# Mutating a nanobody against a Eubacteriales acylphosphatase

The target, an acylphosphatase from Eubacteriales: MEVIREHLVFTGRVQGVGFRYRASHLAGHYGVTGWIRNNYDGSVEAEMQGREEILDQIIQSLKQDSYIRIDWVTRDRMEPKPEERRFSVRY

The starting binder, a 122-residue nanobody (VHH): QVQLVESGGGSAQPGGSLRLSCAVSGSTLRVGSLGWFRQAPGKQRELVARIRSSDGSTNYADSVKGRFTISRDNGWNTVYLQSNSLKPEDSAVYYCNVLLLNPSSPVSYKYWGQGTQVTVSS

Predicted structure:
């Protein structure tokens, strides 16, 4: 119902394991908008916008991947961008 | 619905004092920390002070050490910032922040207030 936006940081084995690809596919499937990128320190950083329950589902789906290991997630609530239409990979 | 409501902002003369308060409601998760950040026009948001629930430890920006004091109520529902010896460079929008911890998974959540303006005349 309510659309929220979060800034997310994922730590663990999250680079070089298809994380951004899978997150982008899940975001597209559920209509989540935002962006995702690899950070220099080995973490994955994203902004995701959608219903909170859907963001929860995306994170749980990523945890179930055999090559991805998420050790910690920080979810930082931020202002929505209501005109955003896409989920993109940033470099 | 997590809500953070700041109060106590306003105008002060150099050398004056203000006491900021922030009430936190709407969550059943444990409070991991409470804090104050500020943002002046054209600048990035910066930490001012934080207090951790695990051990009560505090952390202050160098620019406010000795002048500002963070505290909280016993229930961790309200955080305060006693801001003494105010300077014009302390002028900014002050935001309270809460870190909430999920005891069932390795996830933390950060929430922010809408901000309260502090203006110290030059």
């Amino acid at each position: 119902m309510e659309v929220i936006r979060e800034h997310l940081v994922f730590t663990g084995r999250v680079q070089g394991v298809g994380f951004r690809y899978r997150a982008s596919h899940l975001a597209g499937h559920y209509g989540v908008t935002g962006w995702i990128r690899n950070n220099y320190d080995g973490s994955v950083e994203a902004e995701m916008q959608g219903r909170e329950e859907i963001l929860d589902q995306i994170i749980q789906s990523l945890k179930q991947d055999s090559y991805i290991r998420i050790d910690w997630v920080t979810r930082d609530r931020m202002e929505p961008k209501p005109e955003e239409r896409r989920f993109s990979v940033r470099y | 619905q997590v809500q953070l409501v700041e109060s106590g902002g306003g105008s002060a003369q150099p050398g004056g004092s203000l006491r900021l308060s922030c009430a936190v409601s709407g969550s059943t998760l444990r409070v991991g920390s409470l804090g104050w950040f500020r943002q002046a026009p054209g600048k990035q948001r910066e930490l001012v002070a934080r207090i951790r629930s695990s051990d009560g430890s505090t952390n202050y920006a160098d620019s406010v050490k000795g002048r500002f004091t963070i505290s909280r109520d016993n229930g961790w529902n309200t955080v305060y910032l006693q801001s003494n010896s105010l300077k014009p460079e302390d002028s900014a929008v002050y935001y309270c922040n809460v870190l909430l911890l999920n005891p069932s998974s390795p996830v933390s959540y950060k929430y922010w207030g809408q901000g309260t303006q502090v203006t110290v005349s030059s």

Residues are numbered sequentially along each chain, without an antibody numbering scheme. All structures here were predicted, and each effect reflects a model's assessment of the interface rather than an experiment.

## The site

The site centered on a target strand running from D71 to R77, with I70 in the preceding loop and K63 in a nearby helix. The nanobody laid its CDR3 loop alongside this strand, much as neighboring strands pair in a β-sheet. Backbone hydrogen bonds joined binder P106 to target V73, binder S108 to target V73 and R75, and binder K110 to target R75 and R77.

Side chains filled in around this ladder. Binder P106 rested against target D71 and W72, while binder S108 lay against W72 and hydrogen-bonded to it and to target T74. Binder V107 and Y109 both met target R75, binder K110 touched target T74 and D76, and binder Y111 leaned on target R77. From the nanobody's framework, W112 hydrogen-bonded to target D76.

Each variant was built from the working design, the best one so far, and compared with it. Mutations always refer to the binder.

## L101→I

This CDR3 mutation was predicted to be beneficial. Leucine had made no steady contact with the target, whereas isoleucine settled against target W72. Elsewhere, binder S105 gained a backbone hydrogen bond to target K63, and binder K110 lost touch with target T74.

The two side chains are equally large, but isoleucine branches at the β-carbon and favors extended backbones. That shape may have presented a better nonpolar surface to the tryptophan ring. The variant became the working design.

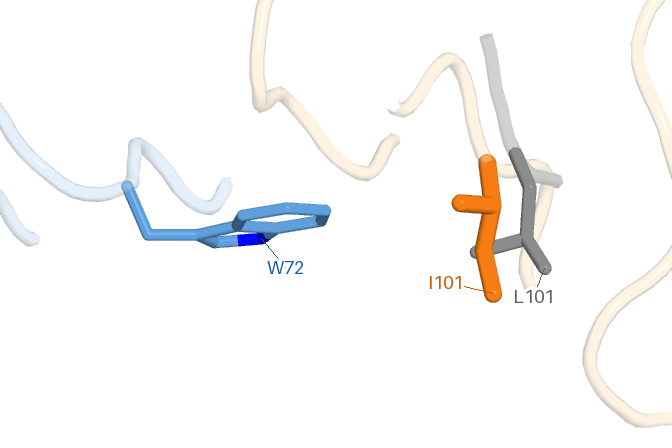
L101→I beside target W72, with the old side chain in gray, the new one in orange and target residues in blue. The close-ups each come from a single predicted structure, whose polar contacts are dashed; the text counts only contacts that most of the models share.

## V107→Q

Glutamine here made the nanobody less likely to bind, by the model. Valine had nestled against target V73 and R75. Glutamine kept the V73 contact and hydrogen-bonded to R75, as did binder Y109. However, binder I101 left target W72, binder S108 lost its hydrogen bond to target T74, and binder S105 traded its backbone bond to target K63 for a different hydrogen bond to that residue.

A long polar side chain may fit poorly beside V73, even when it finds a hydrogen-bonding partner. Valine stayed.

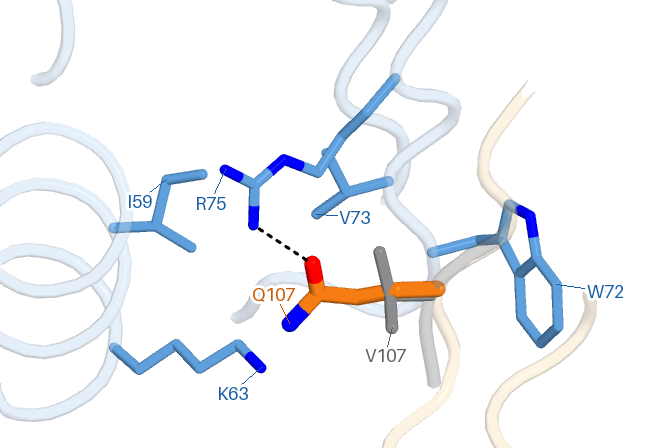
V107→Q among target I59, K63, W72, V73 and R75.

## P106→K

The model judged this mutation neutral. Like proline, lysine lay against target D71 and W72 and kept the backbone hydrogen bond to target V73. Binder K110 also regained target T74. The methylene groups of lysine can apparently stand in for the proline ring, but with no predicted gain, the mutation was not kept.

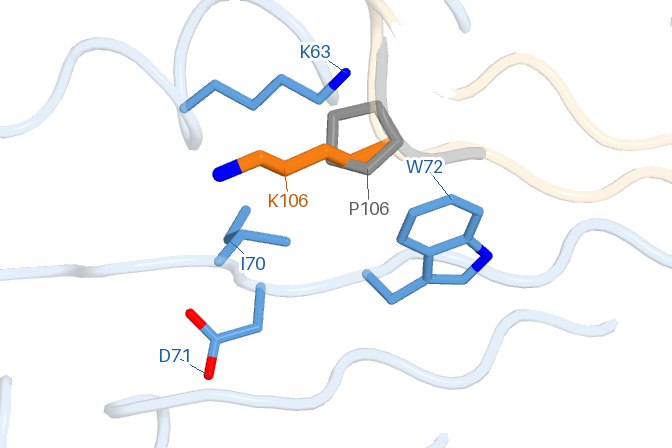
P106→K with target K63, I70, D71 and W72.

## S105→R

Arginine at this CDR3 position was predicted to be harmless, though not helpful. Both residues hydrogen-bonded to target K63 through the backbone, which probably explains why so different a side chain mattered so little. The working design kept serine.

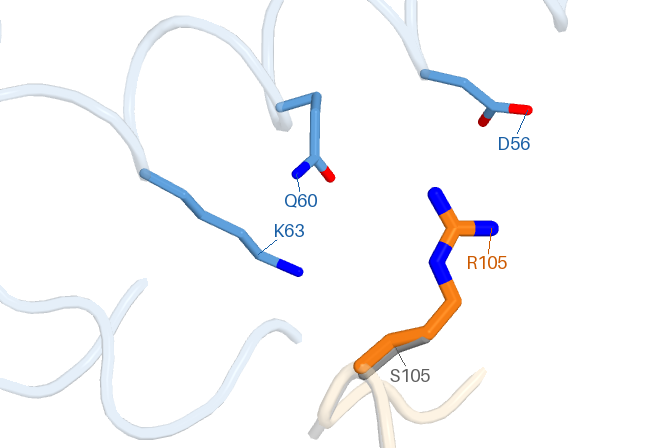
S105→R near target D56, Q60 and K63.

## V107→S

By the model, this variant was about as likely to bind as the working design, and it was set aside. Serine still touched target V73 but no longer reached target R75, which gained a hydrogen bond from binder Y109. The contact between binder I101 and target W72 disappeared, as did the hydrogen bond between binder S108 and target T74.

The glutamine variant had suffered those same losses, so they alone cannot explain its decline. Since serine is also polar, length may have been glutamine's greater problem.

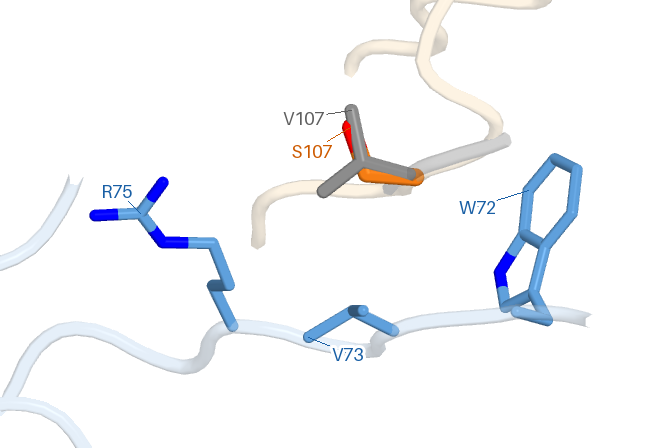
V107→S with target W72, V73 and R75.

## N102→D

This mutation was predicted to be helpful and joined the working design. Asparagine and aspartate alike only grazed target W72 from CDR3, so the contacts do not explain the gain. The added negative charge might complement the site's basic residues at a distance, or might steady the loop, but both ideas are conjecture.

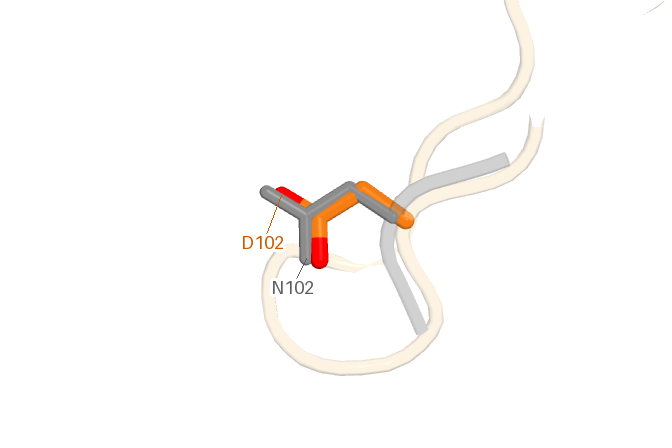
N102→D, with no target residue near enough to be drawn.

## S105→R alongside D102

On the updated working design, arginine was again predicted to be neutral. The backbone hydrogen bond to target K63 persisted, while the new positive charge sat near target K63 and R75. Any repulsion seemed tolerable, perhaps because a flexible side chain can keep its charge in water. Serine was retained.

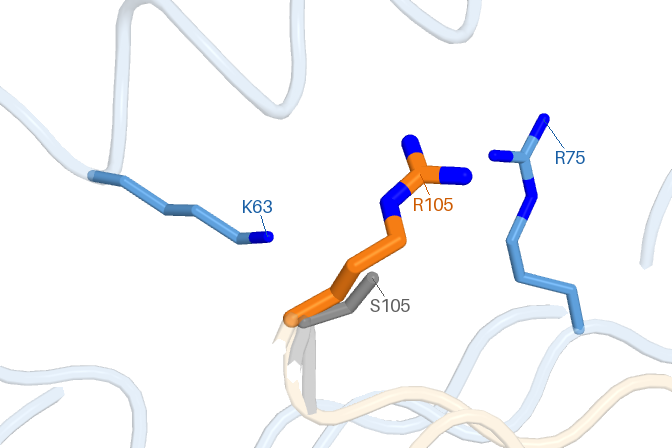
S105→R near target K63 and R75.

## I101→R + Y109→H + Y111→H

Together these mutations were predicted to be strongly deleterious. Binder I101, Y109 and Y111 had covered target W72, R75 and R77, respectively. The model could not place the variant reliably, so its contacts are unknown.

Histidine offers an arginine less ring surface than tyrosine does, and R101 put a charge where a nonpolar contact had been. Either could have contributed, but no mutation can be singled out. The variant was discarded.

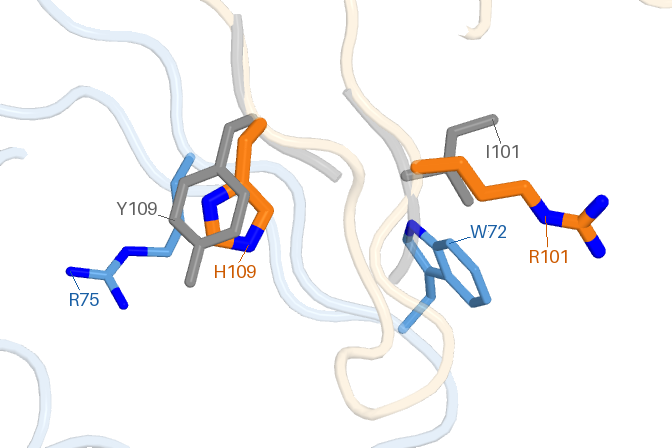
I101→R and Y109→H, laid onto the earlier design's pose, with target W72 and R75.

## P103→D

The predicted effect of this CDR3 mutation was negligible. Proline only brushed target W72, and aspartate did the same. The position seemed to need no proline ring, and the benefit of aspartate at 102 did not extend to its neighbor. Proline remained.

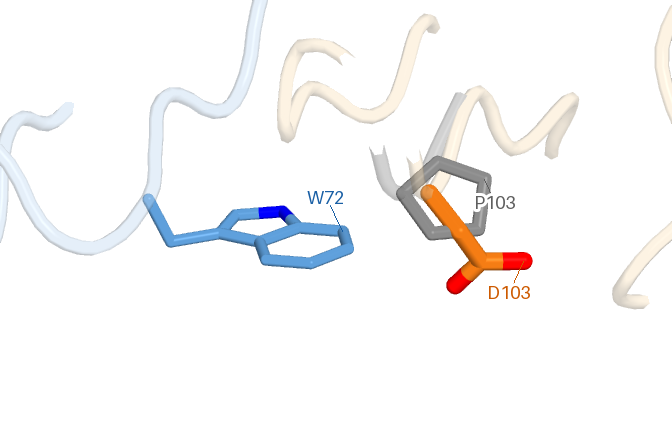
P103→D beside target W72.

## I101→Y + P103→D + S105→R

This combination was predicted to be harmful and was dropped. Tyrosine took over isoleucine's contact with target W72, and D103 stayed at the margin. Binder R105 kept the backbone bond to target K63 and formed a salt bridge with target D56, though it also lay near the positive target R75. Meanwhile, binder P106 lost its backbone hydrogen bond to target V73.

The salt bridge may not have repaid the fraying of the strand pairing. Bulky Y101 is a suspect, because the other mutations were neutral singly, but it was never tested alone.

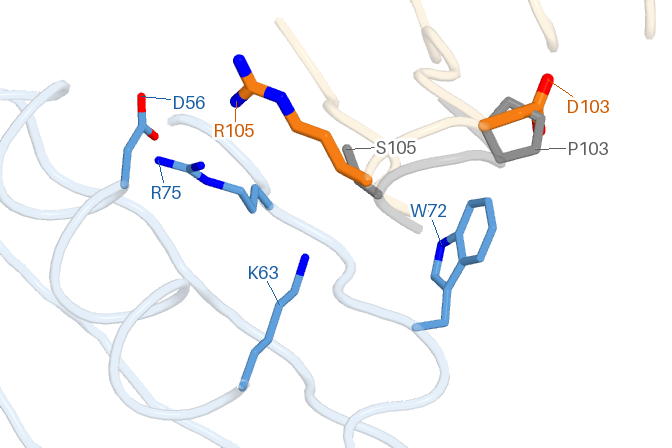
S105→R and P103→D with target D56, K63, W72 and R75.

## I101→F + V107→I + Y109→M

The model rated this variant far less likely to bind. The original residues had touched target W72 (from 101), V73 (from 107) and R75 (from 107 and 109), but no trustworthy arrangement emerged for their replacements.

All the new side chains were hydrophobic, so that property alone was evidently insufficient. Extra bulk at 101 or 107, or the missing ring at 109, might have spoiled the fit. None was kept.

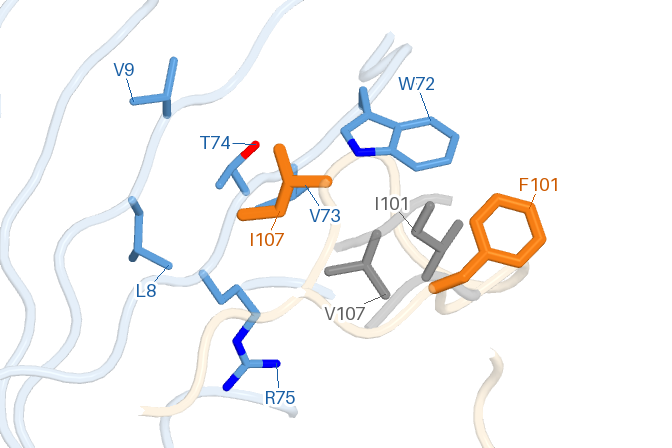
V107→I and I101→F, laid onto the earlier design's pose, with target L8, V9, W72, V73, T74 and R75.

## S105→A + Y109→P + K110→L

These mutations were predicted to be very harmful as a set and were rejected. Previously, binder S105 had bonded to target K63, Y109 had covered target R75, and K110 had touched target D76 while pairing with the backbone of R75 and R77. The variant's position on the target was too uncertain to interpret.

Proline lacks a backbone NH and tends to distort a strand, making it a plausible culprit. Leucine also removed a positive charge beside D76, and the effects cannot be separated.

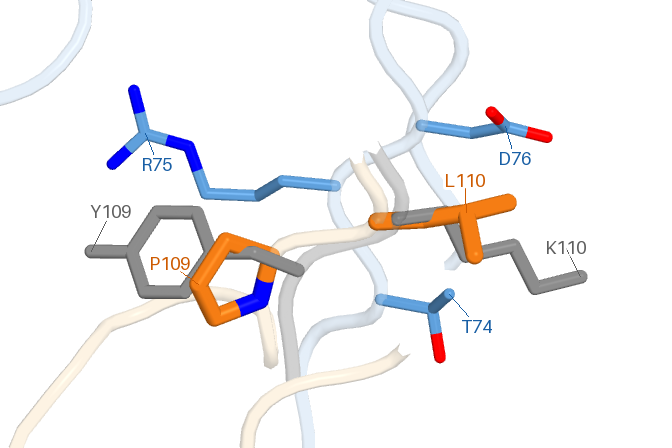
K110→L and Y109→P, laid onto the earlier design's pose, with target T74, R75 and D76.

## S105→T + P106→T + Y111→G

A strongly deleterious effect was predicted here, and the working design stood. The threonines preserved their predecessors' contacts, T105 with target K63 and T106 with target W72 and V73. Glycine, however, gave up tyrosine's contact with target R77. Binder K110 touched target T74 again but lost its backbone bond to R77, and binder S108 lost its hydrogen bond to T74.

This pattern suggests that removing the ring and adding flexibility at 111 loosened that end of the strand, although the glycine was not tested separately.

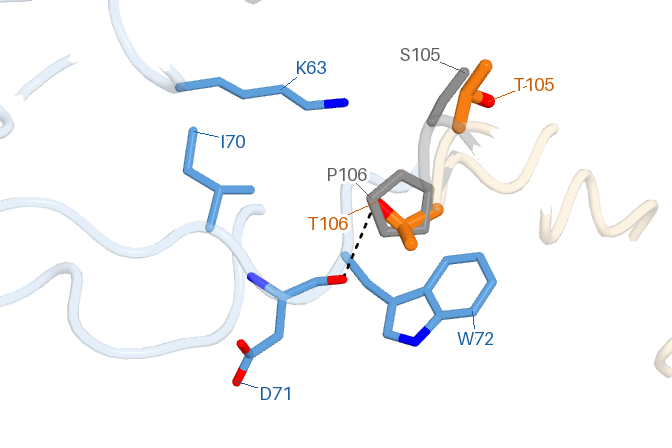
P106→T and S105→T with target K63, I70, D71 and W72.

## V107→E

With glutamate here, the nanobody was much less likely to bind, by the model. Valine's contacts with target V73 and R75 gave way to a complex that could not be modelled with confidence.

A salt bridge to R75 might look attractive, but position 107 also faces nonpolar V73, where shielding a charge from water would be costly. That reading fits the series: short serine was tolerated, longer glutamine hurt, and charged glutamate hurt more. Valine was kept.

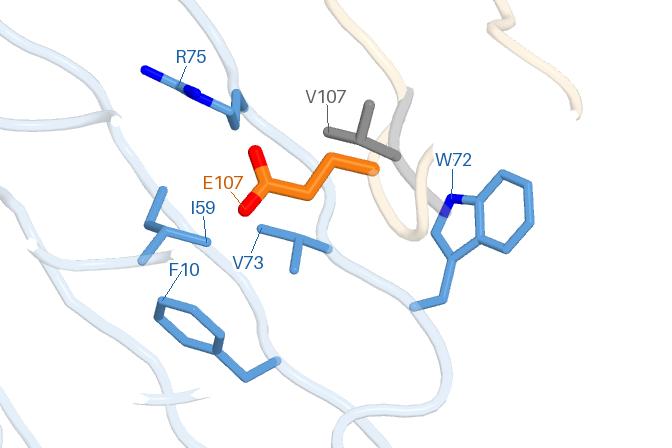
V107→E, laid onto the earlier design's pose, with target F10, I59, W72, V73 and R75.

## P106→W

Tryptophan was predicted to be deleterious and was not adopted. Where proline had rested on target W72, the larger ring reached target I59, K63, I70 and V73 instead. The backbone bond to V73 survived and binder K110 regained target T74, but binder S105 lost its backbone bond to target K63.

Touching more of the target did not help, perhaps because the ring abandoned W72 and displaced the neighboring loop.

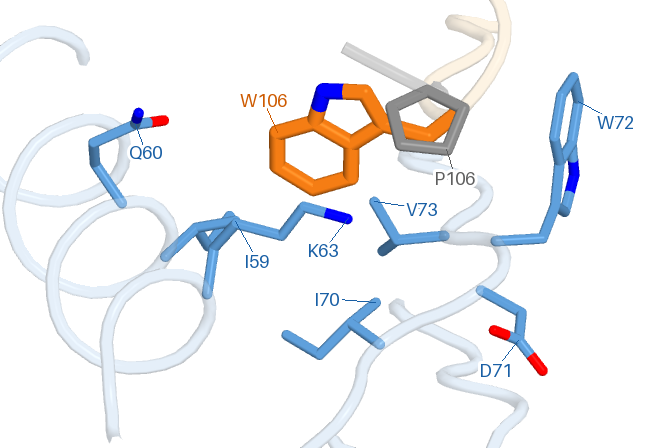
P106→W among target I59, Q60, K63, I70, D71, W72 and V73.

## S105→R + P106→K + Y109→F

This set was predicted to be beneficial and became the working design. Binder R105 maintained the backbone bond to target K63, despite lying near the like charge of target R75. Binder K106 kept proline's contacts with target W72 and V73 and also reached acidic D71, which proline had not touched in the preceding working design. Phenylalanine covered R75 as tyrosine had, suggesting that the hydroxyl was dispensable.

The arginine and lysine had each been neutral alone, lysine on an earlier background, and phenylalanine was never isolated. The gain therefore belongs to the combination.

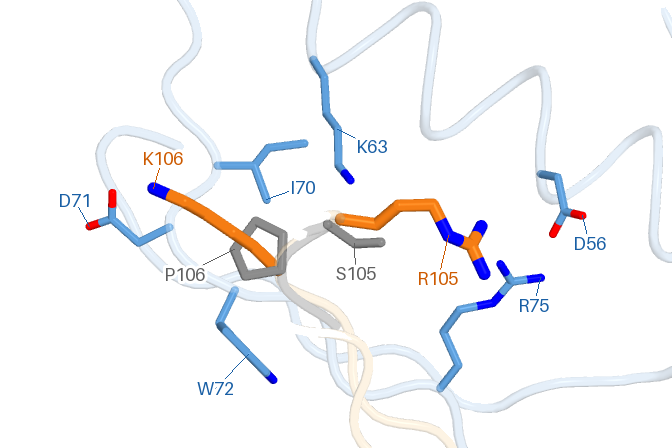
P106→K and S105→R with target D56, K63, I70, D71, W72 and R75.

## The resulting design

The best design carried L101→I + N102→D + S105→R + P106→K + Y109→F. Its interface was modelled with confidence, and it was predicted to be far more likely to bind than the starting nanobody.

Its sequence: QVQLVESGGGSAQPGGSLRLSCAVSGSTLRVGSLGWFRQAPGKQRELVARIRSSDGSTNYADSVKGRFTISRDNGWNTVYLQSNSLKPEDSAVYYCNVLLIDPSRKVSFKYWGQGTQVTVSS

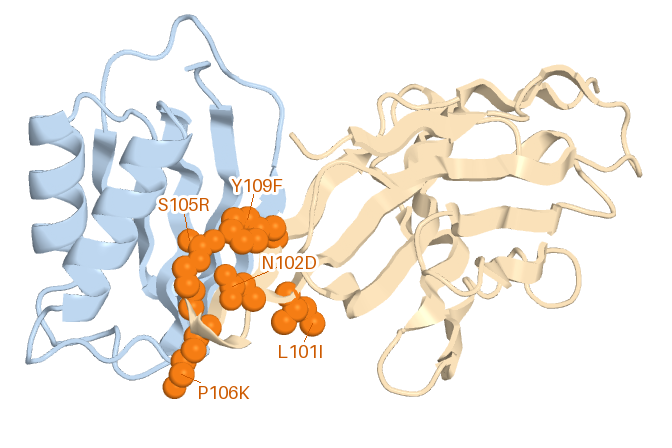
The whole final complex, with the target in pale blue, the binder in pale orange and the side chains that differ from the start as orange spheres.

## What this target wants from a binder

The predictions favor an extended CDR3 whose positions 106, 108 and 110 pair with the backbone of target V73, R75 and R77. Along that strand, they favor a compact, uncharged residue such as valine at binder 107, and the best design kept aromatic rings at 109 and 111 against the target's arginines. Binder S108 and W112 supplied hydrogen bonds, but were never varied.

Near target W72, the model preferred isoleucine at binder 101 and accepted proline or lysine at 106. It also preferred aspartate at 102, for unclear reasons. Position 105 reached target K63 through its backbone and accommodated either serine or arginine.

The clearest things to avoid are glutamine or glutamate at 107 and tryptophan at 106. With less certainty, because they appeared only in combinations, the predictions also discourage large or charged residues at 101 and the replacement of the six-membered rings at 109 and 111, particularly by proline or glycine.